Mutating an antibody Fv against a Listeria Knr4/Smi1-like domain-containing protein

The starting design is an antibody Fv that sits on a largely acidic surface of a Knr4/Smi1-like domain-containing protein from Listeria, mostly through its VH loops. All structures and binding outcomes here are computational estimates, and none has been measured.

Target sequence: MTEIMDKVLNELKSKYKPDTPIELNVVDGVPCNAICEYKSASTRDDLQLLEHYLGRTIPNDYKMFLNSYNGASILATYEDGMVIKSEGLEIFDVENAIDNSKNLDLESNYIAVGIFLDDYWVVSDLDKNCICICEYGEMTELNIRFEQFVDKFMKTSRHAFWQD

Starting design: VH: EVQLVESGGGLVKPGGSLRLSCAASGFSFLNRKFHWVRQTPEKRLEWVATIDKGGGETYFPDSVKGRFTISRDNAKNSLYLQMNSLRAEDTAVYYCARYVRLSSDPGLYMMDVWGQGTTVTVSS VL: DIVMTQTPLSLSVTPGQPASISCKSSQRPPYIGLSNSYNWYLQKPGQSPQLLIYYASNRASGVPDRFSGSGSGTDFTLKISRVEAEDVGVYYCMQNIKYPLTFGGGTKVEIK

Numbering is sequential along each chain, without an antibody scheme. In CDR-H3, VH Arg101 pairs its backbone with target Lys85 and Ser86, while VH Leu102 and Pro106 cover hydrophobic patches. VH Arg32, Lys33, Lys53, Arg98 and Arg101 form salt bridges. Each mutant is built from and compared with the current lead, initially this design.

First comes VH p.Arg32Gln with VH p.Glu57Ala: predicted binding worsens. In the current lead, Arg32 in CDR-H1 forms a salt bridge with target Glu87, and Glu57 in CDR-H2 rests against target Tyr136. Glutamine lacks the charge and alanine the reach, so either could matter. The mutant cannot be placed reliably on the target, leaving its contacts unknown.

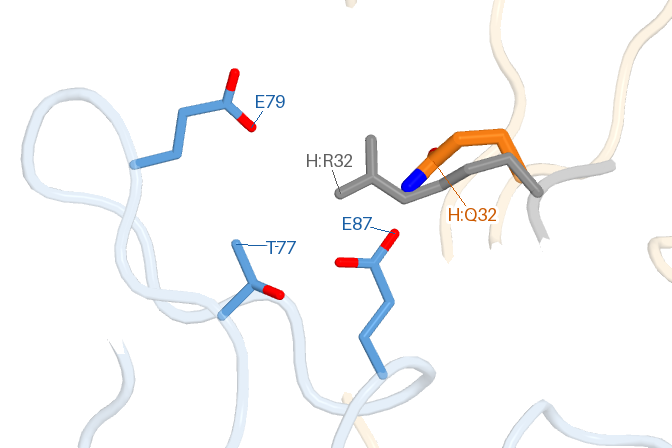
VH p.Arg32Gln overlaid on the earlier pose near target Thr77, Glu79 and Glu87, with the old side chain gray, the new orange and the target residues blue. The close-ups each come from a single predicted structure, whose polar contacts are dashed; only those that persist from model to model count as bonds in the text.

The way I see it, VH p.Asn31Ser is a predicted loss for binding. Asn31 in CDR-H1 lies against target Leu117. Serine may be too short to keep that contact, though there is no dependable complex in which to check.

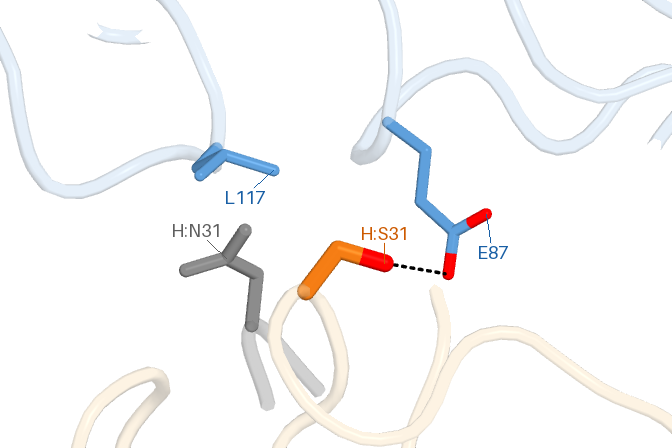
VH p.Asn31Ser beside target Glu87 and Leu117.

With VH p.Arg98His, the Fv is expected to grip the target worse. Arg98, at the base of CDR-H3, pairs with target Glu79. Histidine is shorter and mostly uncharged, so it probably gives up this salt bridge, but the mutant's placement is uncertain.

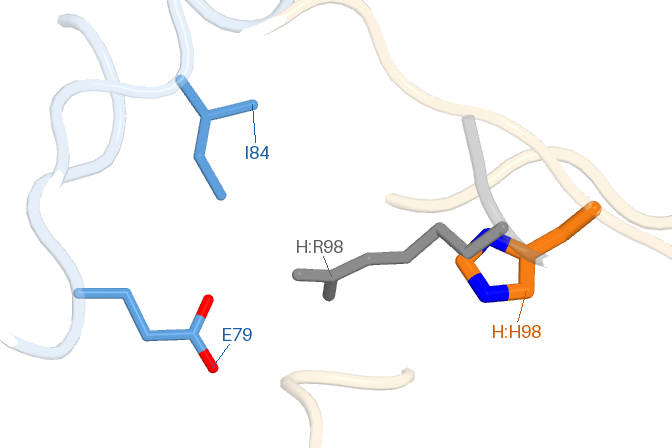
VH p.Arg98His beside target Glu79 and Ile84.

Honestly, the mutant combining VH p.Val100Gln and VH p.Tyr109His looks like a step backward in the model. Within CDR-H3, Val100 contacts target Ile84 and Tyr109 hydrogen-bonds to target Asp118. Polar glutamine may suit a hydrophobic neighbor poorly, but no trustworthy pose emerges, and this mutant cannot separate the mutations.

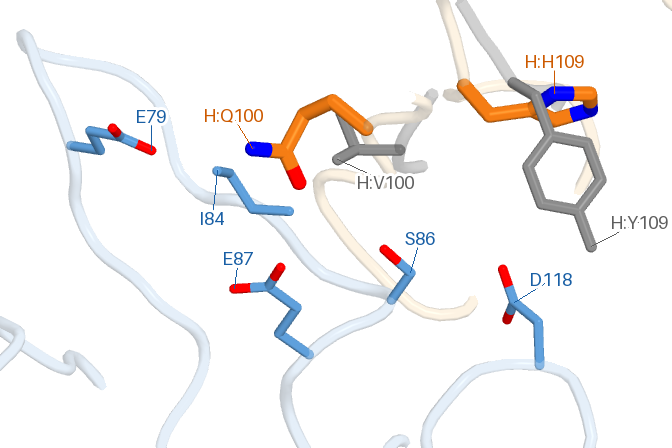
VH p.Val100Gln and p.Tyr109His overlaid on the earlier pose near target Glu79, Ile84, Ser86, Glu87 and Asp118.

VH p.Arg32Glu is predicted to be unfavorable for binding. It puts a negative charge where arginine pairs with target Glu87. Repulsion is a plausible cause, although the model settles on no convincing arrangement.

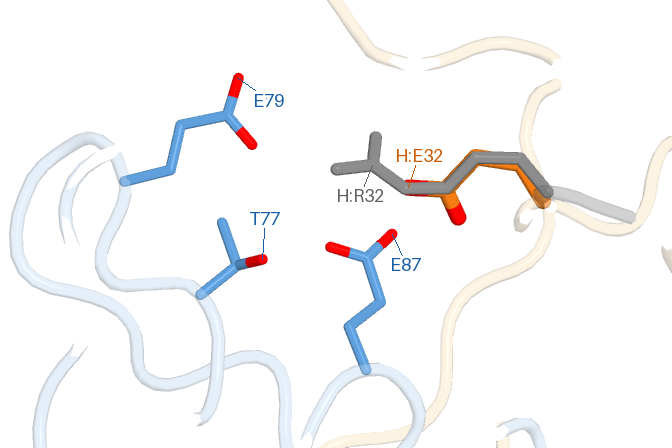
VH p.Arg32Glu overlaid on the earlier pose near target Thr77, Glu79 and Glu87.

For VH p.Phe27Asp, computed binding worsens. Phe27 in CDR-H1 only grazes target Val30, and the mutant has no reliable pose, so contacts explain little. The aromatic ring may support the loop's shape in a way aspartate cannot.

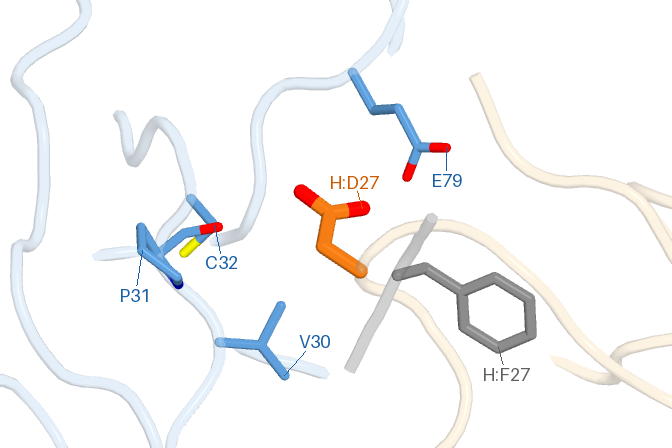
VH p.Phe27Asp near target Val30, Pro31, Cys32 and Glu79.

As I read it, VH p.Asp112Tyr with VL p.Ile32Ser is a large predicted gain for binding. Asp112 in CDR-H3 sits near the like charge of target Glu79, whereas tyrosine is neutral and lies against target Met82 and Ile84. VH Arg98 gains a salt bridge to target Glu87, although VH Arg32 now sits near the positive target Arg158. VL position 32, in CDR-L1, makes no lasting contact before or after. Trading repulsion for packing is a likely explanation, but neither mutation is tested alone. Both carry forward into the current lead.

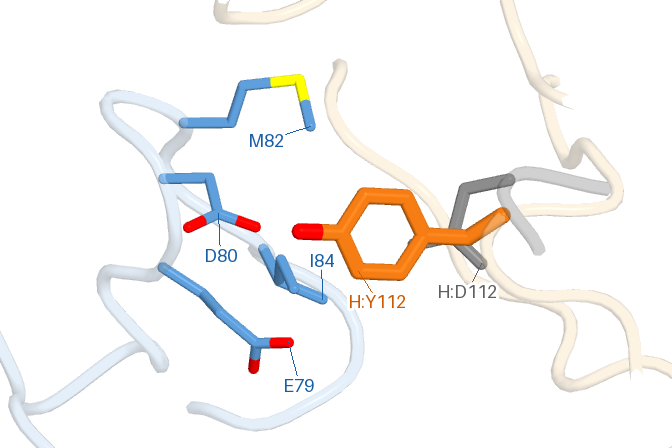
VH p.Asp112Tyr beside target Glu79, Asp80, Met82 and Ile84.

With VL p.Ser61Leu, the modelled grip is about the same. Ser61 in CDR-L2 hydrogen-bonds to the backbone of target Asp80, and leucine keeps contact without that bond. Elsewhere, VH Lys53 loses its salt bridges, while VH Tyr112 gains a hydrogen bond to target Asp80 and VH Asp52 meets target Asp119. These shifts may offset one another, and the mutation is not kept.

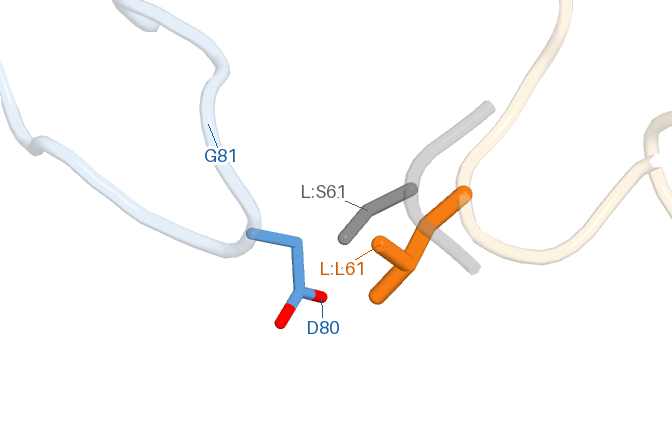
VL p.Ser61Leu beside target Asp80 and Gly81.

Frankly, the VH p.Arg101Ser mutant looks like a setback for predicted binding. Serine retains backbone pairing with target Ser86, but loses arginine's pairing with target Lys85, its packing along that stretch and its salt bridge to target Asp118. VH Ser104 also loses its hydrogen bond to target Lys85. The long, positive side chain seems to help seat CDR-H3.

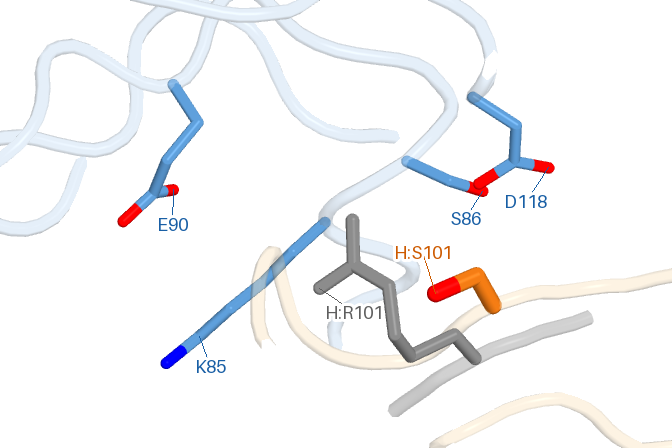
VH p.Arg101Ser among target Lys85, Ser86, Glu90 and Asp118.

VH p.Arg32Lys is neutral for computed binding. Like arginine, lysine forms a salt bridge with target Glu87 and sits near target Arg158. Alongside the glutamine and glutamate mutants, this suggests that positive charge matters more here than exact shape. The current lead keeps arginine.

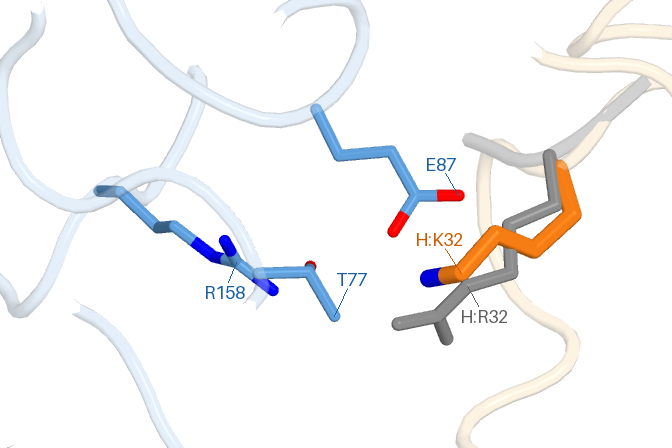
VH p.Arg32Lys near target Thr77, Glu87 and Arg158.

Next is VL p.Ala60Phe with VL p.Ser61Gly: predicted binding worsens. In CDR-L2, alanine only brushes target Met82, while phenylalanine presses against target Asp80 and Met82. Glycine loses serine's hydrogen bond and most of its contact with target Asp80. VH Tyr112 gains hydrogen bonds to target Glu79 and Asp80 but leaves target Ile84. The lost contacts or a looser loop may outweigh the additions, and neither mutation can be blamed alone.

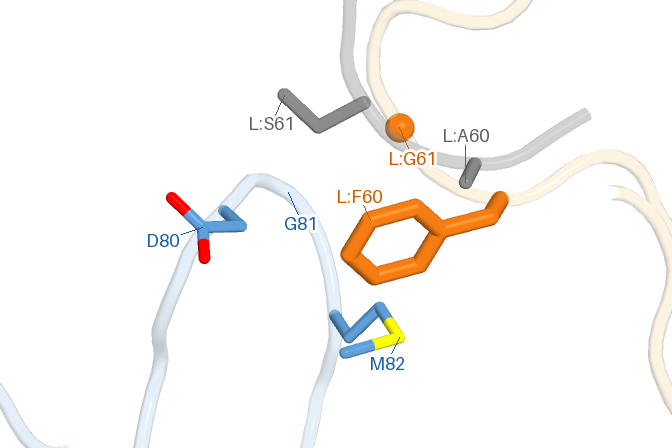
VL p.Ala60Phe and p.Ser61Gly beside target Asp80, Gly81 and Met82.

To my eye, VL p.Ser61Thr is a non-event for modelled binding. Threonine also has a hydroxyl and preserves both the packing and the hydrogen bond to the backbone of target Asp80. VH Tyr112 gains a hydrogen bond to that same residue without evident benefit. Serine stays.

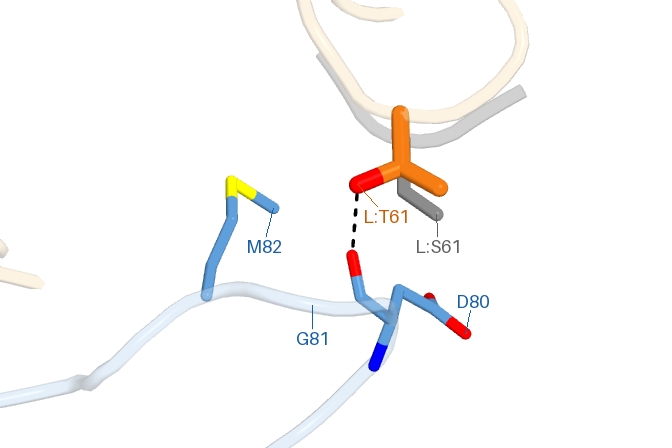
VL p.Ser61Thr beside target Asp80, Gly81 and Met82.

With VH p.Tyr109His alone, the Fv is predicted to grip the target far better, and this mutant becomes the current lead. Tyrosine touches and hydrogen-bonds to target Asp118, yet histidine has no persistent target contact. VH Tyr112 gains the hydrogen bond to target Asp80, but that also appears in mutants that do not improve, so the contacts do not explain the gain. The earlier loss with VH p.Val100Gln may reflect the glutamine, though the background differs too.

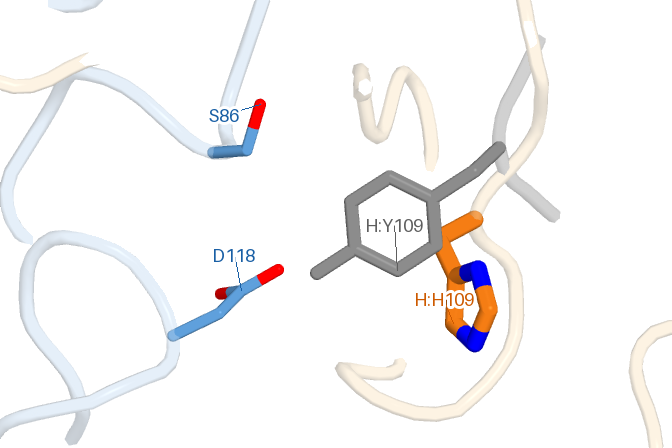
VH p.Tyr109His near target Ser86 and Asp118.

Honestly, the VL p.Tyr31Asn mutant looks like a wash in the prediction. Tyr31 in CDR-L1 leans on target Asn103, while asparagine finds no regular partner. VL Tyr54 picks up target Met82, and VH Tyr112 loses its bond to target Asp80. The Tyr31 contact appears dispensable, but the current lead is unchanged.

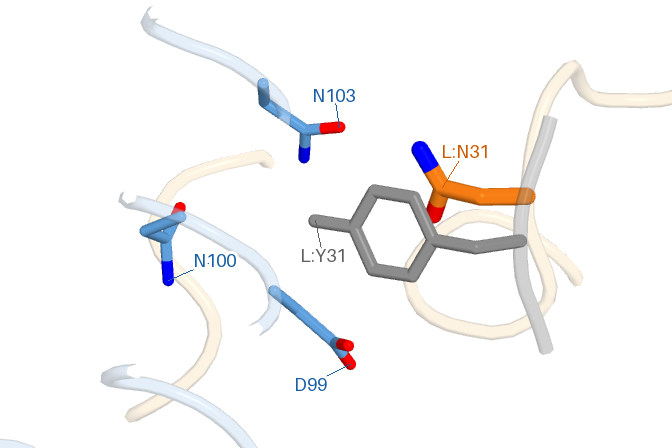
VL p.Tyr31Asn near target Asp99, Asn100 and Asn103.

The best design overall carries VH p.Asp112Tyr, VH p.Tyr109His and VL p.Ile32Ser. Its interface is confidently modelled, and its predicted binding is far better than the starting design's.

Final design: VH: EVQLVESGGGLVKPGGSLRLSCAASGFSFLNRKFHWVRQTPEKRLEWVATIDKGGGETYFPDSVKGRFTISRDNAKNSLYLQMNSLRAEDTAVYYCARYVRLSSDPGLHMMYVWGQGTTVTVSS VL: DIVMTQTPLSLSVTPGQPASISCKSSQRPPYSGLSNSYNWYLQKPGQSPQLLIYYASNRASGVPDRFSGSGSGTDFTLKISRVEAEDVGVYYCMQNIKYPLTFGGGTKVEIK

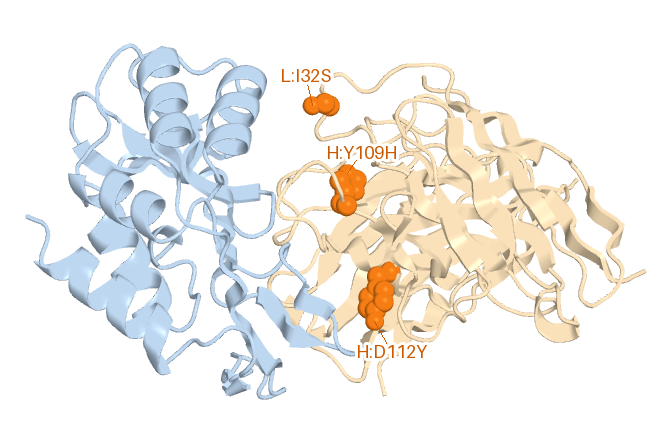
The final complex, with the target pale blue, the Fv pale orange and the mutated side chains as orange spheres.

The predictions favor positive side chains facing this target's acids: arginine or lysine at VH 32 for target Glu87, arginine at VH 98 for target Glu79 and Glu87, and arginine at VH 101 for target Asp118. They also favor covering target Met82 and Ile84 with nonpolar or aromatic groups, as VH Val100, Leu102 and Tyr112 do, though none is tested alone. Histidine is preferred to tyrosine at VH 109 in the improved background, for unclear reasons. VL 31 tolerates asparagine, and VL 61 threonine or leucine. The predictions argue against placing acids beside target Glu79 or Glu87, replacing VH Phe27 with aspartate, shortening VH Asn31 to serine, and combining phenylalanine at VL 60 with glycine at VL 61.